The starting design is a 63-residue helical minibinder, and its target is a helix-turn-helix protein from Chitinophagaceae.

Target sequence: MLRLVSQPSMDKEQKLILQKKLGARLQQLRESQKLALRELSYRCNLDHSKIGKIEKGRMNITLNTLFELSDALQVHPRDLFEFDVEPVVAVAVAE

Starting binder: SAEELEAQLASMSPEEKRQTGLLPILAYQYALARQTGKGEAIYRAVVRILDEEMERYRRSKAQ

The two are predicted to dock like this:
């Protein structure tokens, strides 16, 4: 019997890994535009210390914060998801 | 599946979406679809969901 299983629930470790990858991508985008942390902070409602913590994966962010950052960087939010991931262990029921 | 992702999102309140649960799901699904080159429907669903949520964010900011 195949049970409907939503996308495997990401555990705390996997969410932390994504948080770090997102932060690294944010740093990459900011540096590609040659922006210091303070310069990026002037374009949004986040101070430079908070942006730094986000880039180091030390702070989880909300969708609204994602949109603030993407607007400040003048990119689509999907551009912040351009990193590689390891597939979460799928609850793939062998058939 | 893309349908399951969209249904999950439709059932979420704005406050639930603001919590940490939605962002990791979208990031993972988009990144996986992009790197494998498979899951175009999921890729498009993520982009559409981001556009809808971004529009809501901008409306709330304007008010």
């Amino acid at each position: 019997m195949l049970r409907l299983v939503s996308q495997p629930s990401m555990d705390k470790e996997q969410k932390l890994i994504l948080q770090k990858k997102l932060g690294a991508r944010l740093q990459q985008l900011r540096e590609s535009q040659k922006l210091a942390l303070r310069e990026l902070s002037y374009r949004c409602n986040l101070d430079h210390s908070k942006i730094g913590k986000i880039e180091k994966g030390r702070m989880n962010i909300t969708l609204n914060t994602l949109f603030e950052l993407s607007d400040a960087l003048q990119v689509h939010p999907r551009d912040l998801f351009e990193f590689d991931v390891e597939p979460v262990v799928a609850v793939a029921v062998a058939e | 599946s893309a349908e399951e992702l969209e249904a999950q999102l439709a059932s979420m309140s704005p406050e639930e979406k603001r919590q940490t649960g939605l962002l990791p799901i979208l990031a993972y699904q988009y990144a996986l679809a992009r790197q494998t080159g498979k899951g175009e429907a999921i890729y498009r669903a993520v982009v559409r969901i981001l556009d809808e949520e971004m529009e809501r964010y901008r409306r709330s900011k304007a008010q």

The binder meets the target with its second and third helices. On helix 2, Leu23 nestles against the target's Ile61, Leu63 and Leu66, while the binder's Ala27 and Tyr30 rest on target Phe81. On helix 3, Leu50, Met54 and Tyr57 cover a patch that includes the target's Phe67 and Pro77. Salt bridges join binder Arg34 to target Asp84 and binder Arg58 to target Asp71.

None of these binders has been made or assayed, so all structures and binding effects are computed. Each variant makes one replacement in the parent, the best design up to that point, and is compared with it.

## Variant 1: A27F

Q: What does A27F, a much larger side chain in helix 2, do?

A: Predicted binding is reduced. Ala27 touches target Phe81, and phenylalanine also reaches the target's Leu18 and Leu22. However, binder Leu22 loses target Leu63, and binder Leu50 loses target His76. The ring may gain its contacts by unsettling the fit around it.

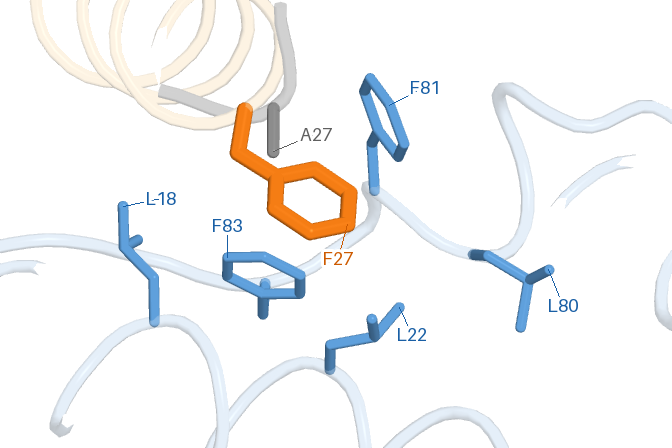
A27F near target Leu18, Leu22 and Phe81, with the old side chain gray, the new one orange and target residues blue. Dashes in these pictures mark polar contacts in a single prediction; some don't hold up in repeat predictions, and the text doesn't count them.

## Variant 2: M54R

Q: How does M54R, which adds a positive charge to helix 3, fare?

A: This variant is expected to be a stronger binder, and it becomes the parent. Arginine lies against target Phe67 and Pro77 as methionine does, something its long hydrocarbon stem allows. Nearby, target Glu68 gains a hydrogen bond from binder Tyr57 and a salt bridge from binder Lys61. These links may contribute, but the contacts leave the cause uncertain.

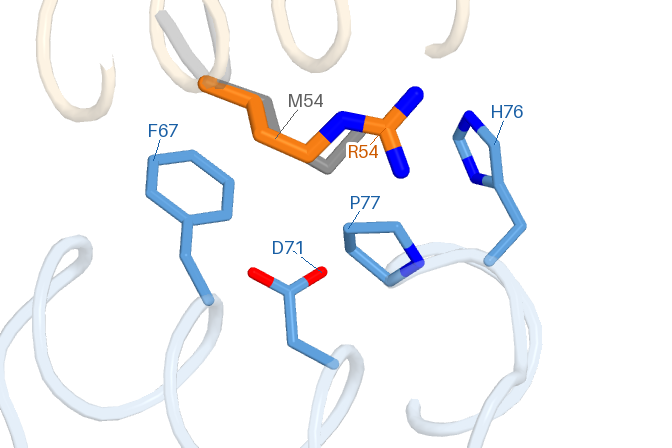
M54R beside target Phe67, Asp71, His76 and Pro77.

## Variant 3: I25K

Q: What follows when I25K puts a lysine in helix 2?

A: Predicted binding is essentially unchanged, so the parent stays. Ile25 only grazes target Pro8 and Met10, and lysine keeps a faint contact with Met10. A position this loosely engaged probably lets the charge stay in water.

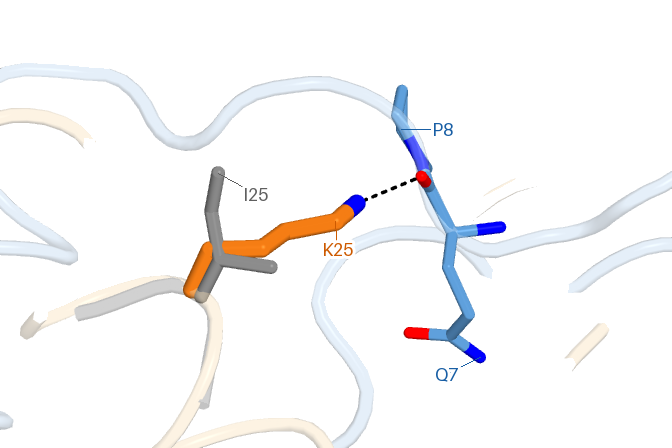
I25K near target Gln7 and Pro8.

## Variant 4: P24Y

Q: P24Y exchanges a proline in helix 2 for tyrosine. What is the effect?

A: The variant is expected to bind about as well as the parent, and is not kept. Pro24 contacts target Met10, whereas tyrosine reaches the target's Lys15, Leu18 and Gln19 and hydrogen-bonds to its Asn60. Binder Leu23 also gains target Phe81. These gains may be offset at binder Arg34, which loses its bonds to target Asp84 and the Phe83 backbone.

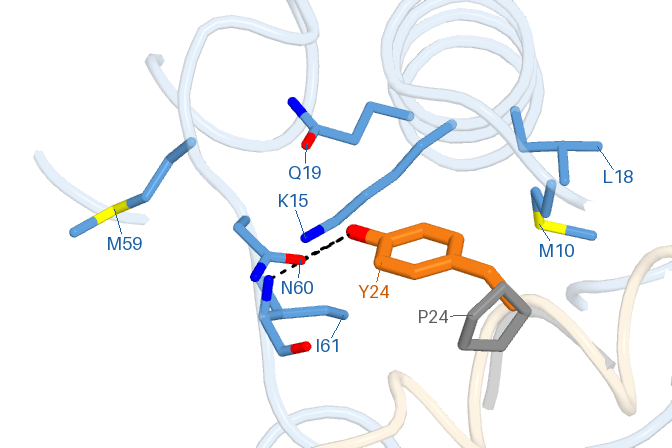
P24Y among target Met10, Lys15, Leu18, Gln19 and Asn60.

## Variant 5: L26E

Q: What happens when L26E brings a negative charge to helix 2?

A: Predicted binding is greatly reduced. Leu26 sits lightly against target Leu63 and Phe81, while glutamate finds no lasting partner. Some contacts form elsewhere, but the binder's Leu22, Pro24 and Leu32 part from target Leu63, Met10 and Val85, respectively. A likely reason is the cost of drawing a carboxylate out of water beside a hydrophobic patch.

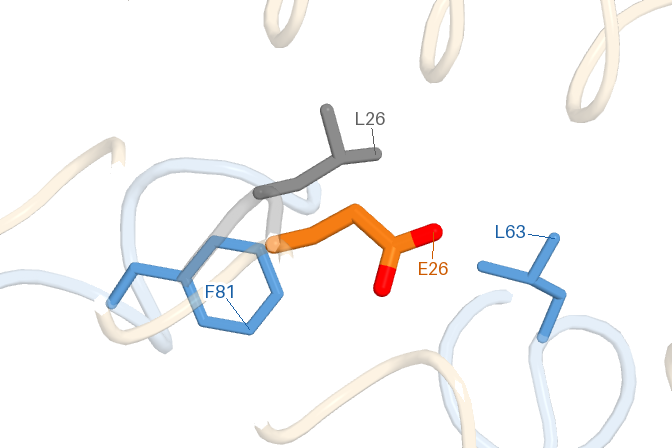
L26E next to target Leu63 and Phe81.

## Variant 6: Q8L

Q: How does the binder respond to Q8L, a nonpolar replacement in helix 1?

A: Predicted binding holds level, and the parent remains. Gln8 leans on target Pro8, but leucine makes no persistent contact, and binder Pro24 slips off target Met10. Neither contact appears to carry much weight.

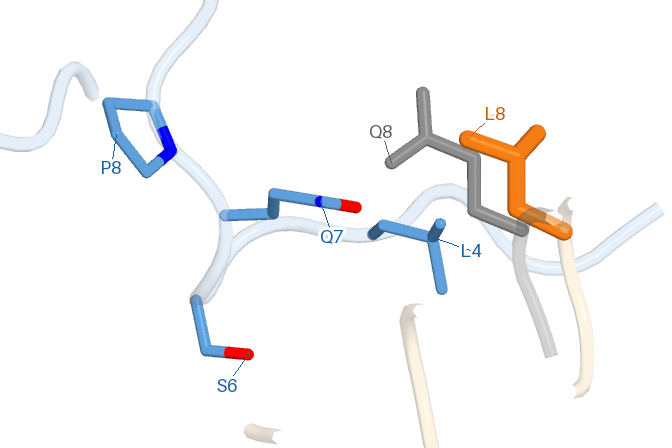
Q8L near target Leu4, Ser6, Gln7 and Pro8.

## Variant 7: I25V

Q: I25V trims one carbon from a helix 2 side chain. What results?

A: No real change in binding is predicted, and isoleucine stays. Valine still brushes target Met10 but no longer target Pro8, and binder Pro24 loses its own contact with Met10. Together with the lysine variant, this suggests a tolerant position.

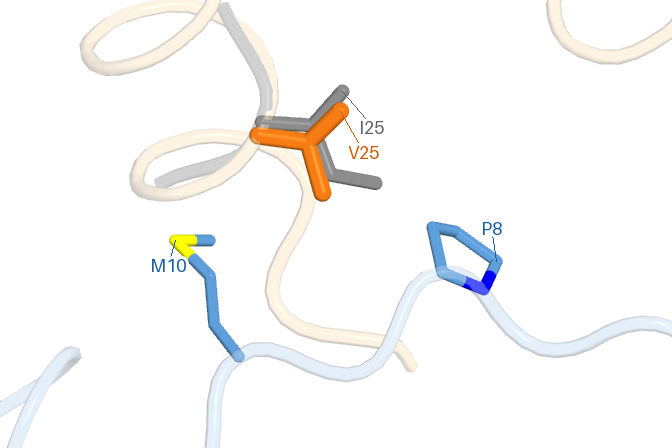
I25V beside target Pro8 and Met10.

## Variant 8: L23F

Q: What comes of L23F, an aromatic ring in place of a helix 2 leucine?

A: A weaker binder is expected. Leu23 fits against target Ile61, Leu63 and Leu66. Phenylalanine gives up Leu66 while adding the target's Leu22 and Phe81, and binder Pro24 loses target Met10. Both side chains are hydrophobic, so shape probably matters here, with branched leucine fitting better than a flat ring.

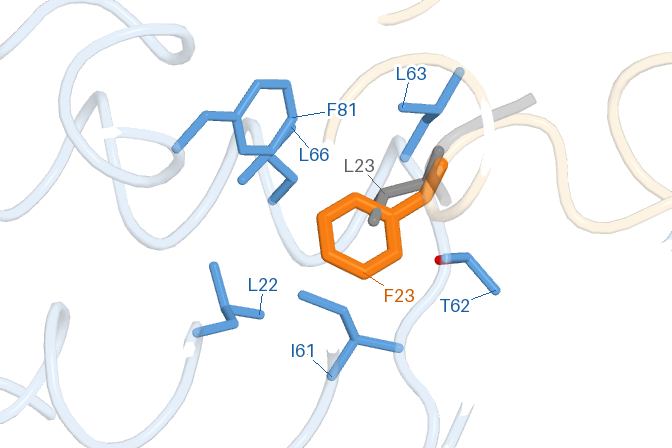
L23F among target Leu22, Ile61, Leu63, Leu66 and Phe81.

## Variant 9: Y57W

Q: Y57W enlarges an aromatic side chain in helix 3. How does it compare?

A: Predicted binding is about the same, so tyrosine is retained. Tryptophan keeps the contacts with target Asn64, Phe67 and Glu68 and extends to target Asp71. The hydrogen bond to Glu68 disappears, as does the salt bridge from binder Lys61. Covering this surface with a ring may matter more than those polar links.

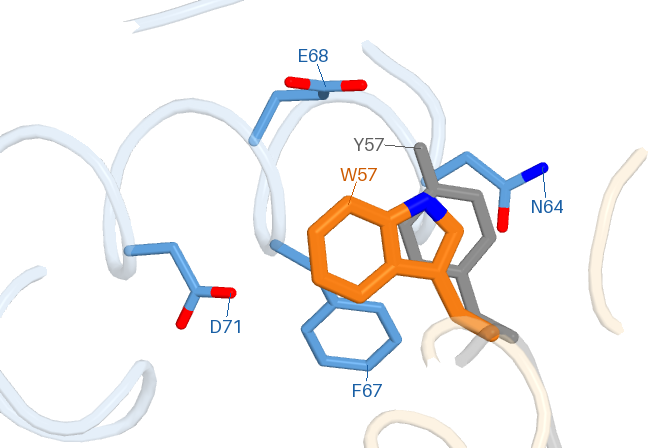
Y57W against target Asn64, Phe67, Glu68 and Asp71.

## Variant 10: A27W

Q: What does A27W, with the largest side chain of all, do in helix 2?

A: This is expected to be a much weaker binder. Beyond alanine's partner, target Phe81, tryptophan reaches the target's Met10, Leu18 and Phe83. Despite some gains elsewhere, binder Leu23 loses target Leu66, and binder Tyr28 loses target Met10 and Val85. As with phenylalanine, bulk at this position seems to displace well-seated neighbors.

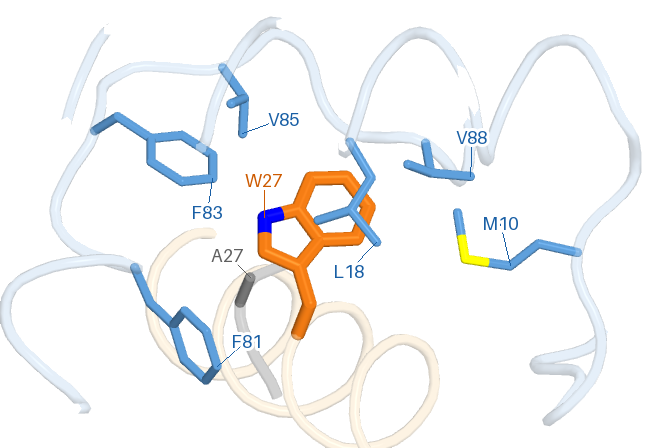
A27W among target Met10, Leu18, Phe81, Phe83 and Val85.

## Variant 11: D51E

Q: D51E lengthens an acidic side chain in helix 3. What changes?

A: Predicted binding hardly moves, and the parent stands. Either acid hydrogen-bonds to target His76, so the extra length seems to be accommodated. Binder Tyr57 and Lys61 lose their polar links to target Glu68 at no evident cost, which argues against those links alone explaining the effect of M54R.

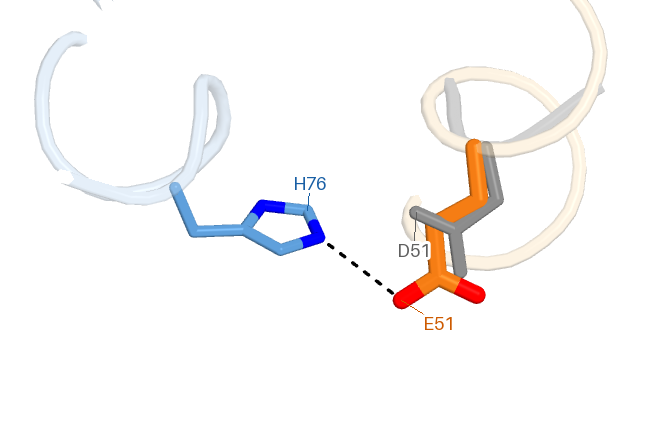
D51E beside target His76.

## Variant 12: Q8E

Q: What if Q8E turns the helix 1 glutamine into an acid?

A: The variant is predicted to bind much like the parent and is set aside. Glutamine's contact with target Pro8 becomes a glancing one with glutamate. As with leucine, loosening it seems to matter little.

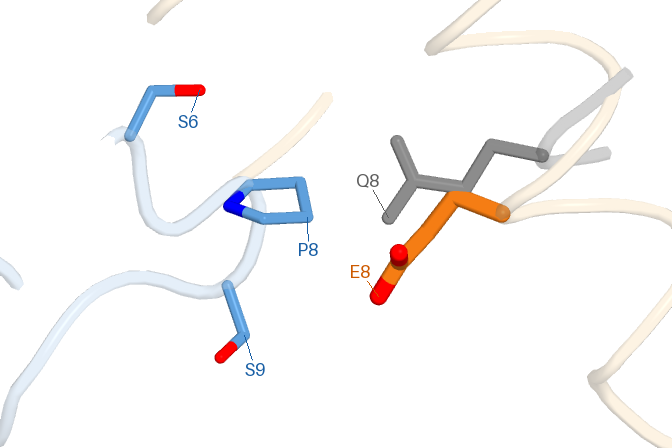
Q8E near target Ser6, Pro8 and Ser9.

## Variant 13: G39S

Q: How does G39S, in the loop between helices 2 and 3, turn out?

A: It leaves predicted binding unchanged, and glycine stays. Neither residue holds a contact with the target. Serine allows fewer backbone shapes than glycine, which this loop apparently tolerates. The salt bridge from binder Lys61 to target Glu68 again drops out without a clear penalty.

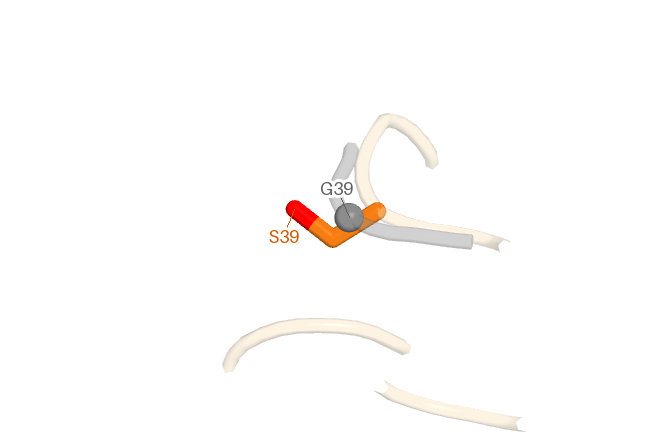
G39S in the binder, with no target residue near enough to draw.

## Variant 14: Y30H

Q: Y30H gives helix 2 a smaller, more polar ring. With what result?

A: Binding is predicted to be reduced. Histidine touches target Arg78 and Phe81 just as tyrosine does, so the partners alone do not explain this. The smaller ring may cover them less well, and binder Arg34 also loses its hydrogen bond to the backbone of target Phe83.

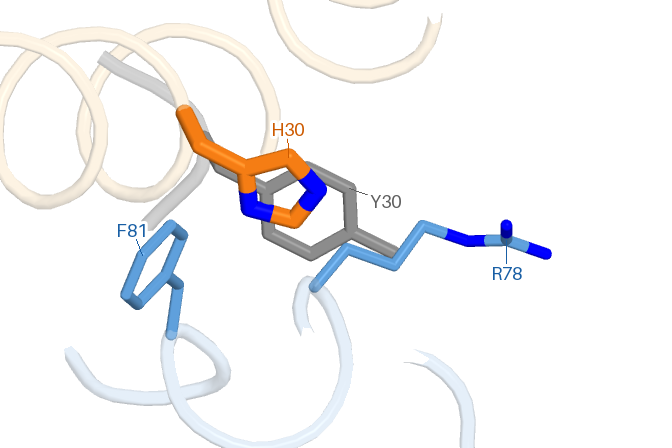
Y30H against target Arg78 and Phe81.

## Variant 15: L9E

Q: What happens when L9E brings a negative charge to helix 1?

A: Predicted binding is greatly improved, and this variant, which also carries M54R, becomes the parent. Leu9 has no regular partner on the target, and glutamate only skims target Asn60. Yet the binder settles into a different position: its Leu5 now meets target Met59 and Asn60, and hydrogen-bonds to the latter through its own backbone. Binder Arg34 releases target Asp84 and the Phe83 backbone. The benefit plausibly comes from this repositioning more than from any bond made by glutamate.

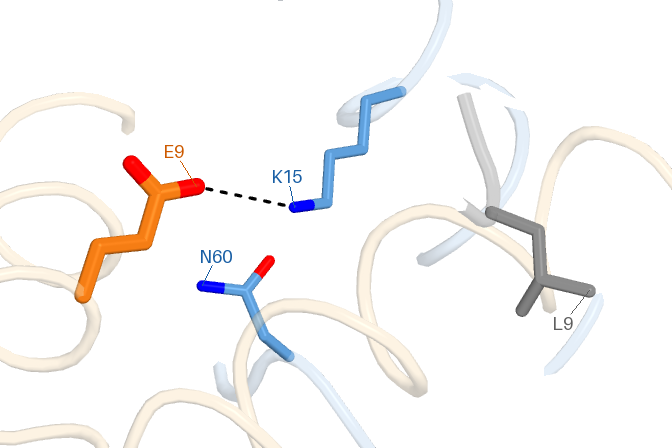
L9E near target Lys15 and Asn60, with the old binder superimposed on the new pose.

## Variant 16: D51E

Q: How does D51E in helix 3 behave in the new parent?

A: Once more, predicted binding is unchanged and aspartate stays. The hydrogen bond to target His76 survives. Binder Val46 picks up target Leu4, while binder Tyr57 loses its hydrogen bond to target Glu68. Either acid seems to serve in both poses.

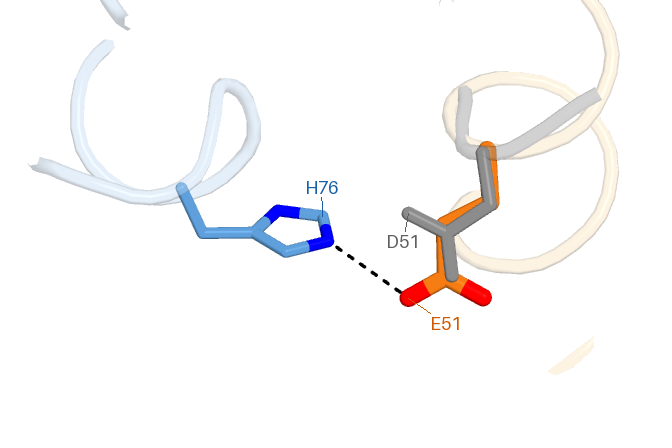
D51E next to target His76.

## Variant 17: R54G

Q: R54G removes a helix 3 side chain altogether. What does that do?

A: About the same binding is expected, and the parent keeps arginine. Where Arg54 rests on target Phe67 and Pro77, glycine scarcely reaches Phe67. Binder Leu23 also loses target Phe81, and binder Tyr57 its hydrogen bond to target Glu68. The contacts do not explain this tolerance. Although M54R helps in the earlier pose, arginine appears dispensable in this one.

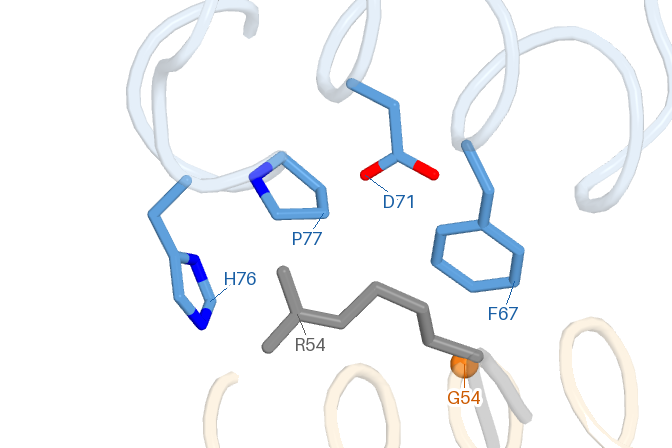
R54G beside target Phe67, Asp71, His76 and Pro77.

## Variant 18: E9R

Q: What is the effect of E9R, a charge reversal in helix 1?

A: Predicted binding stays level, and glutamate is retained. Arginine lacks the faint contact with target Asn60, and binder Leu23 loses target Phe81. Since opposite charges perform alike, the gain from L9E probably reflects trading leucine for a polar residue, with no need for a negative charge.

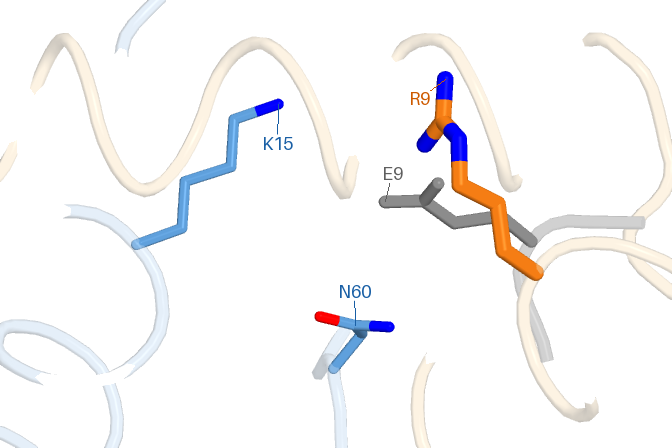
E9R near target Lys15 and Asn60.

## The final design

The best design carries M54R and L9E. It is expected to be a much stronger binder than the starting design, and its interface is modelled with confidence.

Final sequence: SAEELEAQEASMSPEEKRQTGLLPILAYQYALARQTGKGEAIYRAVVRILDEERERYRRSKAQ

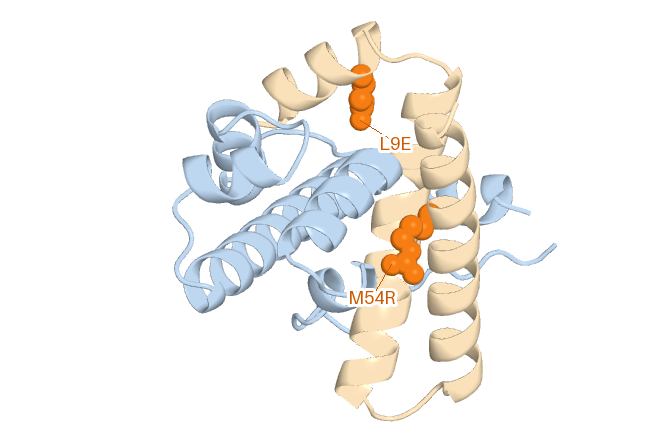
The final complex, with the target pale blue, the binder pale orange, and the side chains introduced by L9E and M54R as orange spheres.

The predictions favor a closely fitted, largely nonpolar face on helix 2, set against the target's Ile61, Leu63, Leu66 and Phe81. On the binder, that means branched leucine at 23, a nonpolar residue at 26, small alanine at 27 and tyrosine in preference to histidine at 30. Helix 3 adds either acid at 51 for target His76 and a large aromatic at 57 over target Phe67. Binder Tyr28, Leu50 and Arg58 also sit in the modelled interface, though no variant probes them.

At binder position 9, either charge is favored over leucine, apparently because helix 1 can then engage target Met59 and Asn60. Binder positions 8, 24, 25 and 39 tolerate the replacements tried in the earlier pose, and 54 tolerates glycine in the later one. The changes to avoid are large rings at 27, phenylalanine at 23, an acid at 26 and histidine at 30. Around target Phe81, the predictions favor preserving the existing fit over reaching for additional contacts.